# Fitting a helical minibinder to a tRNA methyltransferase

A protein surface that mixes charged and nonpolar groups poses two problems at once: a binder must cover the nonpolar patches, yet leave each charge with either water or a suitable partner. The site on tRNA (guanine(46)-N(7))-methyltransferase from the Bacteroidota/Chlorobiota group was such a surface, with acidic, proline and aromatic residues on a helix flanked by loops bearing basic residues.

Target sequence: MLDYRKYPIPRIRHHTSPQLYLPVAQHRTIPEWYPPLIDQAPWESWFANGRPADVLDIGCGRGGFLLQHALHRPGQNVLGIEVRHTLVNWINNVIAGEEIPNARAAWYSVVNGLGFIPDASIDHAFYLFPDPWPKKRHYKRRAFSPEFLAEVWRVLRPGGRLYLATDRPDVDEFQRHVLGSMPGVVIRDVVVESDWPFPFVTDQQDFCHRKDIPYVRYMASLDPTS

Starting minibinder, 82 residues: SREAIEAQIEEGLEWLVEVTADEPELNEILVAFYRVNAGIQAGRVTQEALDRAEEVLRRHPELRPIREELMEEGRRRLREQQ

This is the structural model for those sequences.
């Protein structure tokens, strides 16, 4: 159990700029607050063993799930991806201060793809409680898209899964539609707790439990014969 | 509260309009299932919402496997409310 009193958490905004959901190719001018592209990930710098990530936590927020996963499974390198630079910096300060050798947060927007992740290298990918509210209506892309999912399927190993959670029925319906539009995708709901093989919870799960807010969890995979 | 529930439902409808702005048939599909889903969450499932979602499934039968559990839950919850 990490003691976060040593790492004062920065003020966290409840919403992000809609421009963070716009690929770099669609920007006229790249704002300074827009995450840089990653051409080649510096795995040797990110993880003590120098190997690529085994687990992706996409939209890792404050890193609670990321850090718990890394601590419970020291044989897996866990990469969190987050668009908010202040959170990424804070998570990496915790990682450095606690000397966690298999965890890293990257300042990145997945709307630009996952090209820096090798094919068939990821055991588990997580997309938990994503921020649903884009502010710029004229943008045609959202993070959760067929193009994004094609990258997820590329990086997942055979038998690997995308794990999803949300307390928003609108997000739930949209994500299921996008998944179901892709040939060979199989969706499996979490009906009992043993369907979810991770014994650690996100901050949002804890919040939902305290406030008696329903949420769903499900997993998606690509049928291996497709 | 009832006002909080209604505001949350409206926010979800607005969100779906935003993500489907260029695709009105897709918006109709997602709104139909959203109203059932949100109704279950709020304890306020209606026959109108279920009928609308069934009409969508008749026009798009390929969606039924993905949505059948939602429809069964919606029908069960409506019976419990009566």
């Amino acid at each position: 159990m990490l003691d976060y009193r040593k790492y004062p958490i920065p003020r966290i905004r409840h919403h992000t700029s809609p421009q963070l959901y716009l690929p770099v190719a669609q920007h006229r001018t790249i704002p300074e607050w827009y995450p840089p592209l990653i051409d080649q990930a510096p795995w040797e710098s990110w993880f003590a063993n120098g190997r690529p990530a085994d687990v992706l936590d996409i939209g890792c927020g404050r890193g609670g799930f990321l850090l718990q996963h890394a601590l419970h499974r020291p044989g897996q390198n866990v990469l969190g991806i987050e668009v908010r630079h202040t959170l990424v910096n804070w998570i990496n300060n915790v990682i450095a201060g606690e000397e966690i050798p298999n965890a890293r947060a990257a300042w990145y927007s997945v709307v630009n793809g996952l090209g820096f992740i090798p094919d068939a290298s990821i055991d588990h990918a997580f997309y938990l409680f994503p921020d649903p509210w884009p502010k710029k209506r004229h943008y045609k892309r959202r993070a959760f898209s067929p193009e994004f999912l094609a990258e997820v399927w590329r990086v997942l190993r055979p038998g690997g899964r995308l794990y999803l959670a949300t307390d928003r029925p609108d997000v739930d319906e949209f994500q299921r539609h996008v998944l179901g539009s892709m040939p060979g995708v199989v969706i499996r709901d979490v009906v009992v707790e043993s369907d979810w093989p991770f014994p650690f919870v996100t901050d949002q799960q804890d919040f939902c439990h305290r406030k008696d807010i329903p949420y769903v969890r499900y997993m998606a995979s690509l049928d291996p014969t497709s | 509260s009832r006002e909080a529930i209604e505001a949350q439902i409206e926010e979800g409808l607005e969100w779906l309009v935003e993500v489907t702005a260029d695709e009105p048939e897709l918006n109709e599909i997602l709104v139909a299932f959203y109203r059932v889903n949100a109704g279950i969450q709020a304890g306020r499932v209606t026959q109108e919402a279920l009928d609308r979602a069934e009409e969508v499934l008749r026009r798009h039968p390929e969606l039924r496997p993905i949505r059948e559990e939602l429809m069964e839950e919606g029908r069960r919850r409506l019976r419990e409310q009566q």

All structures were computed, and every statement about binding is a prediction drawn from a modelled interface rather than a measurement.

Initially, binder helix 1 lay against target Trp133, Arg168, Asp170 and Phe174, while helix 2 covered target Pro169, Glu173 and His177. Helix 4 added a salt bridge to Glu173. Each variant was made from, and compared with, the best design so far, called the incumbent. All swaps were in the binder.

## Trp15Met and Ile66Gln

Combining Trp15Met with Ile66Gln greatly reduced predicted binding. Binder Trp15 had rested against target Pro132, Trp133, Asp170, Val171 and Phe174, whereas Ile66 in helix 4 only grazed target Gly180. The variant could not be placed reliably on the target. Loss of the broad indole ring was the likelier cause, although the swaps were not separated.

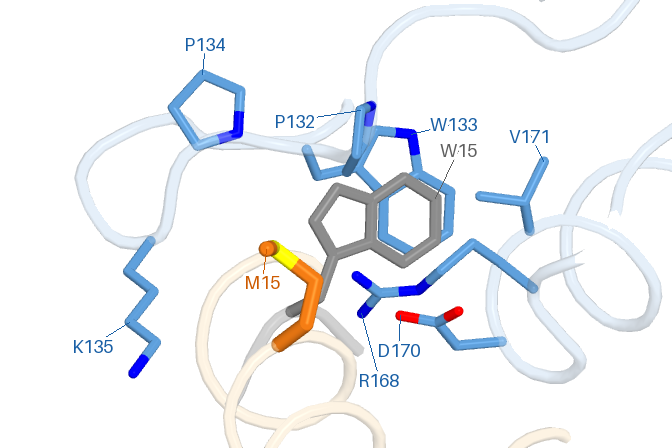
Trp15Met near target Pro132, Trp133, Asp170 and Val171, with the old side chain gray, the new one orange and target residues blue. Dashes in these pictures mark polar contacts in a single prediction; the text goes by what most predictions agree on, which may be fewer bonds.

## Glu3Arg, Glu11Arg and Arg67Leu

The variant carrying Glu3Arg, Glu11Arg and Arg67Leu scored far below the incumbent. Binder Glu3 had no lasting partner on the target, but Glu11 and Arg67 had formed salt bridges with target Arg168 and Glu173, respectively. No dependable complex emerged, plausibly because both charge pairs were removed and a positive group was introduced near Arg168.

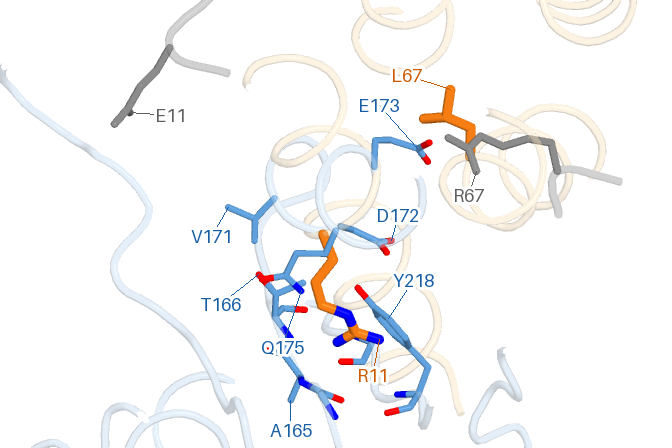
Glu11Arg and Arg67Leu superimposed on the earlier pose, with target Val171, Asp172 and Glu173.

## Tyr34Phe

Tyr34Phe was predicted to strengthen binding, and this variant became the incumbent. Both rings, projecting from helix 2, lay against target Pro169 and Asp170, so the contacts did not explain the gain. Removing the hydroxyl may have spared the cost of partly burying a polar group.

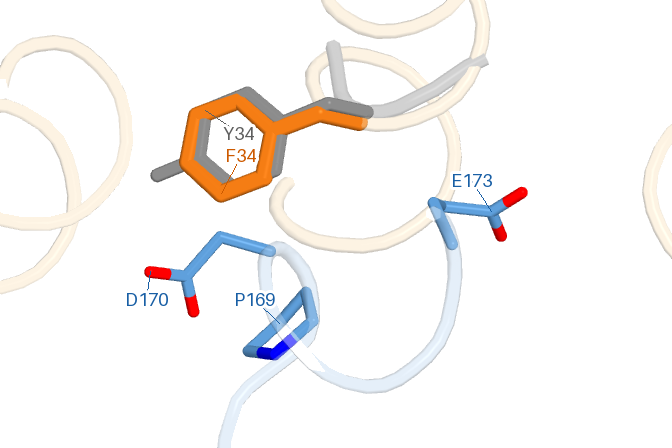
Tyr34Phe beside target Pro169, Asp170 and Glu173.

## Glu11Lys and Phe33Val

Together, Glu11Lys and Phe33Val were predicted to be severely damaging, and the binding arrangement became uncertain. Lysine reversed the charge that had paired with target Arg168, while valine shortened a helix 2 side chain that had touched target Glu173. Charge repulsion would fit both this result and the earlier Glu11Arg variant, but each included other swaps.

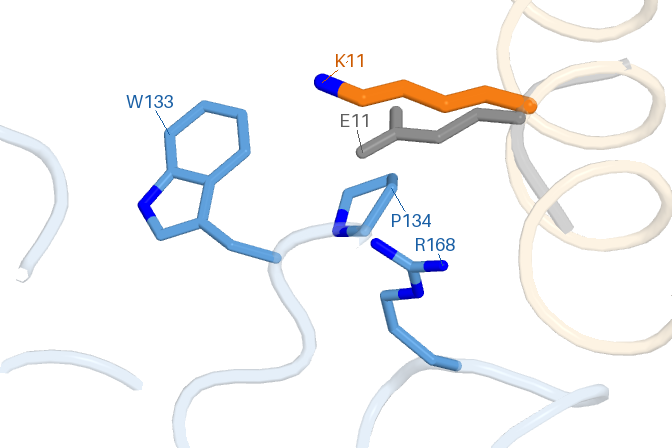
Glu11Lys overlaid on the earlier pose, near target Trp133, Pro134 and Arg168.

## Phe33Met, Asn37Arg and Gln41Tyr

Predicted binding was greatly improved by Phe33Met, Asn37Arg and Gln41Tyr, and all three helix 2 swaps were carried forward. Binder Met33 kept the contact with target Glu173. Where binder Asn37 had hydrogen-bonded to target Asp172 and Glu173, arginine formed salt bridges with both, despite the nearby positive charge of target Arg176.

Binder Tyr41 gave up glutamine's hydrogen bonds to the target backbone, but spread across target Asp167, Arg168, Pro169, Pro214 and Val216 and hydrogen-bonded to Asp172. Charge pairing and broader packing could both have helped, and the gain belonged to the set.

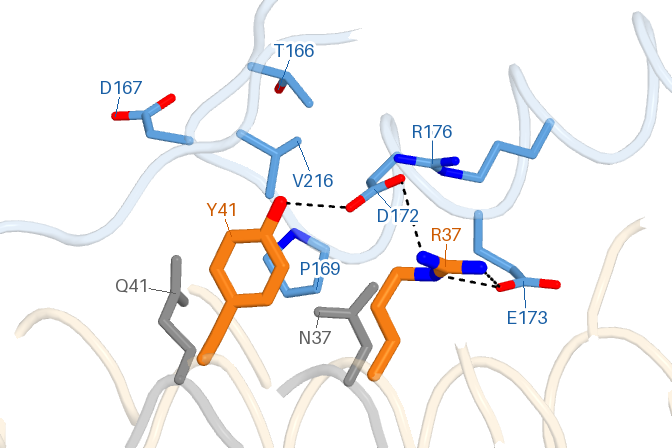
Gln41Tyr and Asn37Arg with target Asp167, Pro169, Asp172, Glu173 and Val216.

## Glu18Asp and Arg37Lys

Glu18Asp with Arg37Lys was expected to reduce affinity sharply. Either acid at binder position 18, in helix 1, merely brushed the target. Lysine retained the salt bridges to target Asp172 and Glu173, but binder Ala38 lost contact with target Pro169, and binder Tyr41 with target Asp167 and Arg168. Arginine's flat guanidinium group may have supported a geometry that lysine's amine could not.

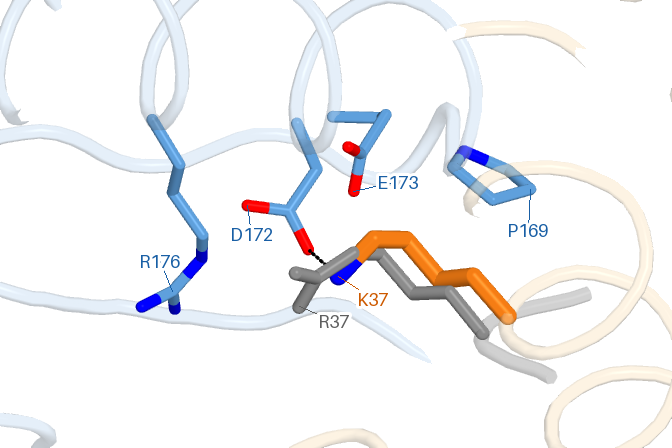
Arg37Lys among target Pro169, Asp172, Glu173 and Arg176.

## Trp15Phe, Val19His and Tyr41Trp

With Trp15Phe, Val19His and Tyr41Trp, the design scored below the incumbent. The smaller ring at binder position 15 kept target Trp133 but lost Asp170 and Phe174. Binder His19 reached target Trp133, Phe174 and the Lys140 backbone, while binder Trp41 packed widely without tyrosine's hydrogen bond to target Asp172. The new contacts apparently did not repay the losses.

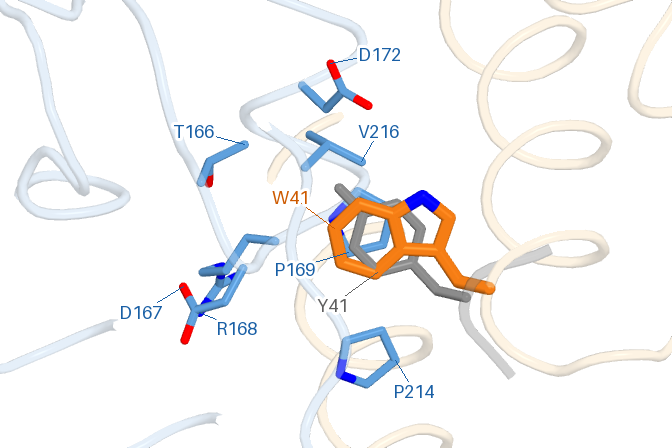
Tyr41Trp with target Asp167, Pro169, Asp172, Pro214 and Val216.

## Leu70Arg

Leu70Arg alone was predicted to weaken binding substantially. The helix 4 leucine had scarcely reached target Glu173. Arginine formed a salt bridge there, but also approached target Arg176, and binder Arg37 lost its packing against Glu173. Repulsion and crowding around an already paired acid probably outweighed the added bridge.

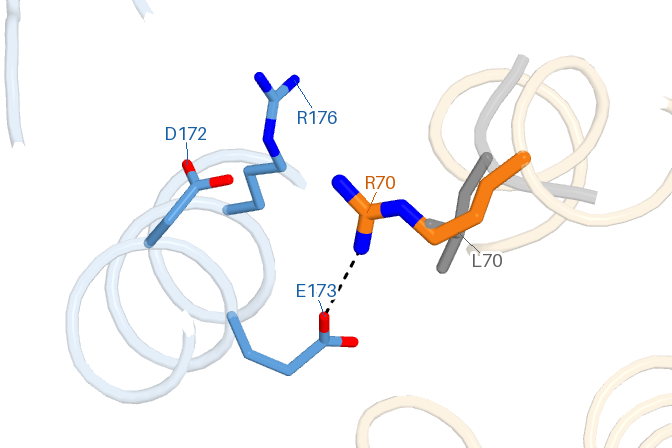
Leu70Arg near target Asp172, Glu173 and Arg176.

## Gln8Tyr and Leu16Ala

Predicted binding was much reduced by Gln8Tyr and Leu16Ala, both in helix 1. Tyrosine kept contact with target Arg168 and reached Ile213, but surrendered glutamine's hydrogen bond to the target Asp167 backbone. Alanine was too short to replace leucine against target Asp170. Either loss could have mattered.

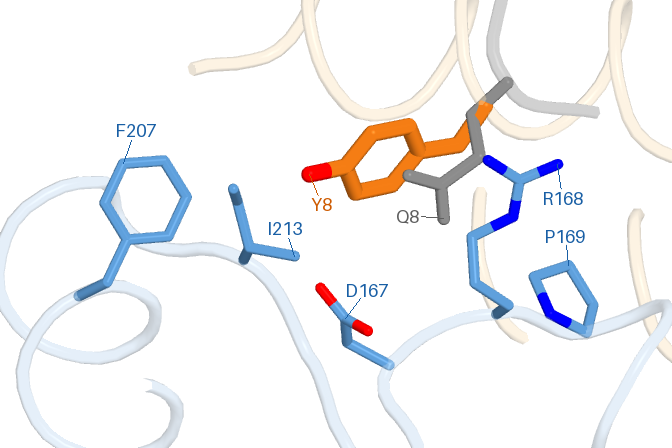
Gln8Tyr beside target Asp167, Arg168 and Ile213.

## Tyr41Met

The single swap Tyr41Met was expected to reduce affinity. Methionine touched only target Pro169 and Pro214 and lacked the hydrogen bond to Asp172. Binder Arg37 and Ala38 also lost their packing against Pro169, so the cost may have come from disturbed neighbours as much as from the missing ring.

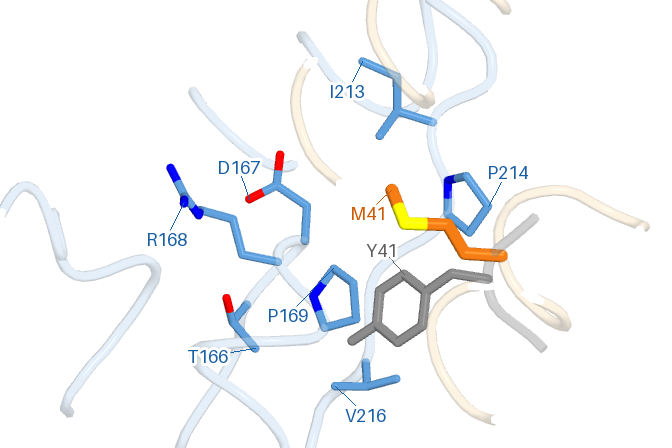
Tyr41Met with target Asp167, Arg168, Pro169 and Pro214.

## Glu18Met and Leu26His

The pairing of Glu18Met and Leu26His scored far below the incumbent. Methionine settled against target Lys136, but histidine in helix 2 hardly met target His177, on which leucine had rested. The binder shifted, and its Gln8 lost the hydrogen bond to target Asp167. A polar ring may have been a poor substitute for leucine's nonpolar surface.

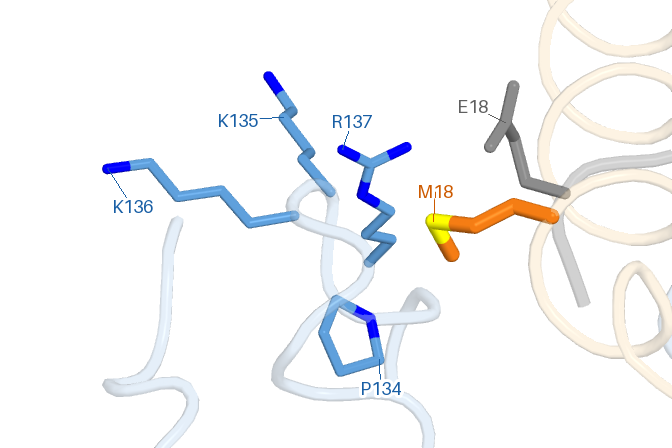
Glu18Met near target Lys135, Lys136 and Arg137.

## Leu26Arg

Leu26Arg was predicted to be highly damaging, and no trustworthy bound arrangement remained. The swap put a long, charged side chain where leucine had covered target His177. Made alone, it supported the inference that binder position 26 needed nonpolar packing.

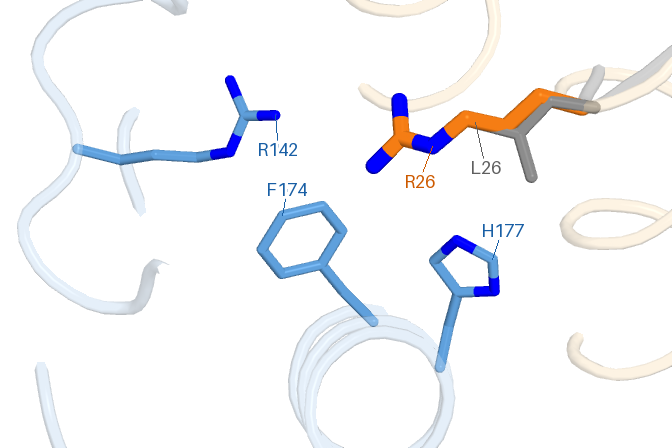
Leu26Arg placed on the earlier pose, with target Arg142, Phe174 and His177.

## Val17Ala and Glu69Asn

Val17Ala plus Glu69Asn was predicted to be advantageous, and both swaps entered the incumbent. Binder position 17 made no persistent target contact before or after. In helix 4, Glu69 had sat near target Asp189, so neutral asparagine plausibly relieved repulsion, though its effect was not isolated. Other contacts rearranged: binder Arg67 gained a hydrogen bond to target His177, while binder Gln8 lost its bond to target Asp167.

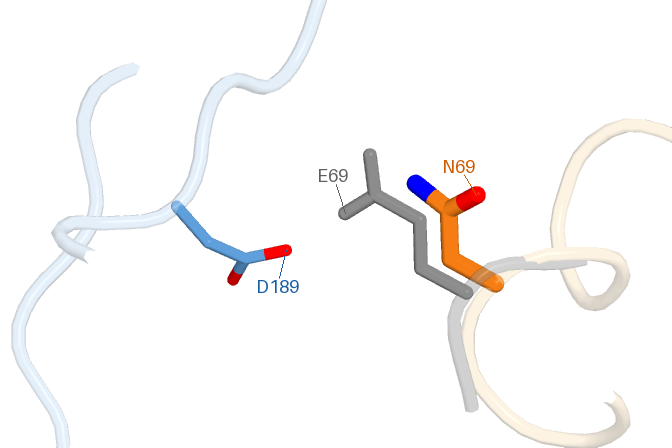
Glu69Asn beside target Asp189.

## Gln8Ile, Trp15Lys and Arg37His

A large reduction in predicted binding followed Gln8Ile, Trp15Lys and Arg37His. Isoleucine preserved contact with target Pro169, but lysine exchanged tryptophan's contacts with target Asp170, Val171 and Phe174 for Trp133 alone. Histidine, usually uncharged, offered hydrogen bonds instead of salt bridges to target Asp172 and Glu173. The binder also moved, and its Tyr41 no longer hydrogen-bonded to Asp172.

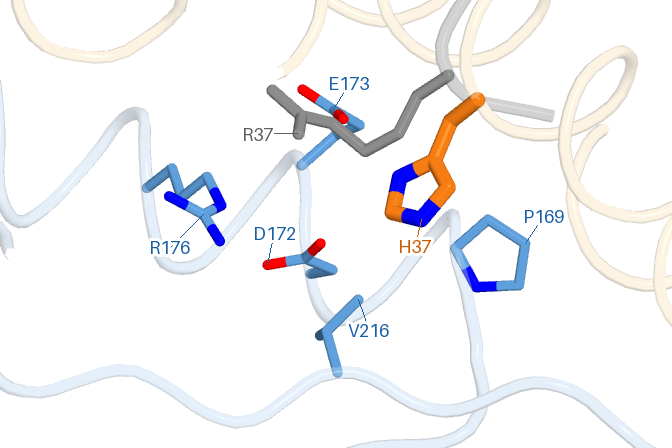
Arg37His among target Pro169, Asp172, Glu173 and Arg176.

## Val19Tyr and Ala38Met

Val19Tyr and Ala38Met were together predicted to weaken binding greatly. Tyrosine kept target Phe174 and traded Lys140 for His177, while methionine stayed on target Pro169. Meanwhile, binder Trp15 lost target Asp170 and Val171, and binder Leu16 also lost Asp170. The added bulk may have propped helix 1 away from the target.

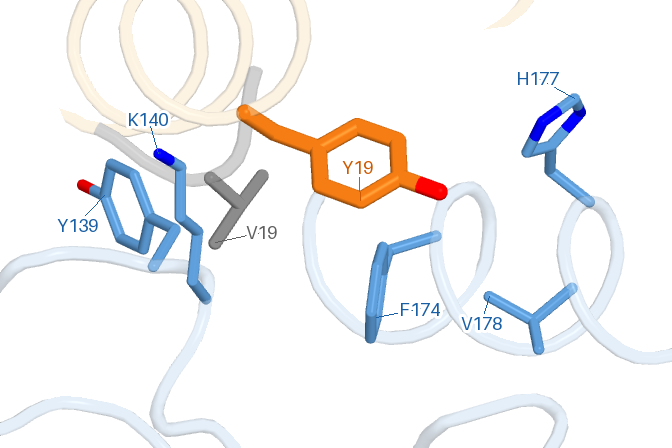
Val19Tyr with target Lys140, Phe174 and His177.

## Ala21Glu and Arg37Lys

The variant with Ala21Glu and Arg37Lys scored far below the incumbent. The new glutamate, in a binder loop, only skimmed target Arg142, and lysine kept all of arginine's partners, so the contacts offered little explanation. Both Lys37 variants had fared poorly, suggesting a preference for arginine, although neither tested that swap alone.

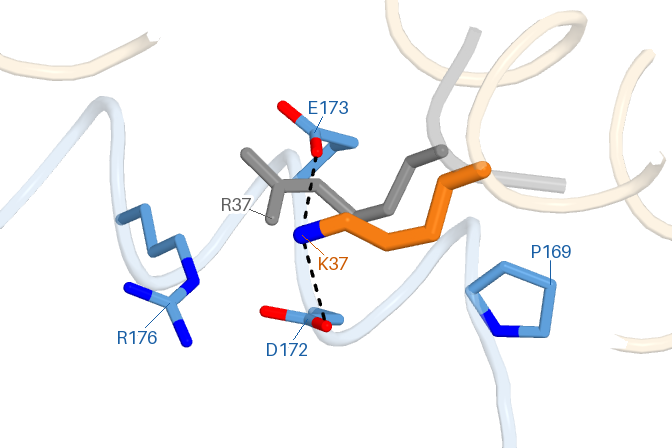
Arg37Lys beside target Pro169, Asp172, Glu173 and Arg176.

## Phe34Tyr and Tyr41Ala

Predicted binding was essentially unchanged by Phe34Tyr with Tyr41Ala, and the incumbent was retained. Binder Tyr34 still met target Pro169 and Asp170, but alanine lost most of the packing at position 41 and its hydrogen bond. New contacts from binder Trp15, Val19 and Leu30 to target Pro132, Arg142 and Glu173, respectively, may have compensated. Tyr41 therefore appeared dispensable in this setting, despite its extensive contacts.

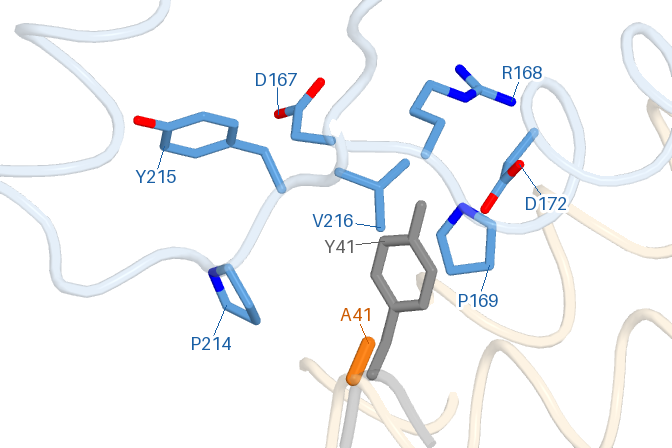
Tyr41Ala with target Asp167, Pro169, Asp172, Pro214 and Val216.

## The design with Val17Ala, Phe33Met, Tyr34Phe, Asn37Arg, Gln41Tyr and Glu69Asn

The best design overall carried these six swaps. It scored far above the start, and its interface was modelled with confidence.

Final sequence: SREAIEAQIEEGLEWLAEVTADEPELNEILVAMFRVRAGIYAGRVTQEALDRAEEVLRRHPELRPIRENLMEEGRRRLREQQ

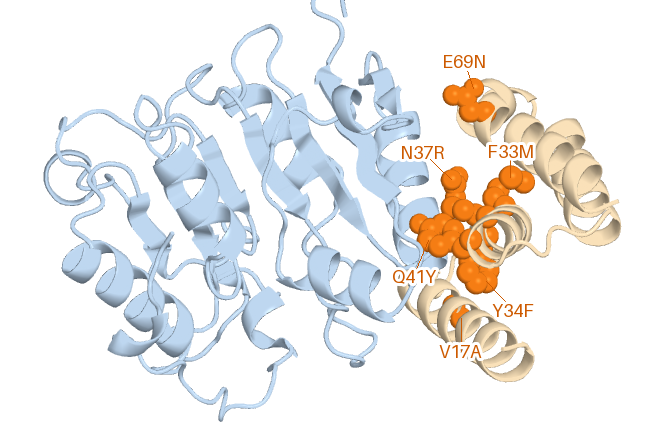
The final complex, with the target pale blue, the binder pale orange and side chains that differ from the start as orange spheres.

The predictions favored nonpolar packing along the target helix. On binder helix 1, this meant a large Trp15 against target Asp170, Val171 and Phe174, supported by Leu16 and a compact Val19. On helix 2, Leu26 and Leu30 covered target His177, Met33 lay on target Glu173, and Phe34 and a small Ala38 met target Pro169. Single swaps favored phenylalanine over tyrosine at binder position 34 and tyrosine over methionine at 41, although Tyr34 with Ala41 was tolerated.

Around this core, the predictions favored matched charges: binder Glu11 facing target Arg168, binder Arg37 spanning target Asp172 and Glu173, binder Arg67 also pairing with Glu173, and a neutral binder residue 69 near target Asp189. They argued against arginine at binder positions 26 and 70. Less directly, through combined swaps, they also disfavored a positive charge at 11, smaller residues at 15 and 16, extra bulk at 19 and 38, and lysine or histidine in place of Arg37.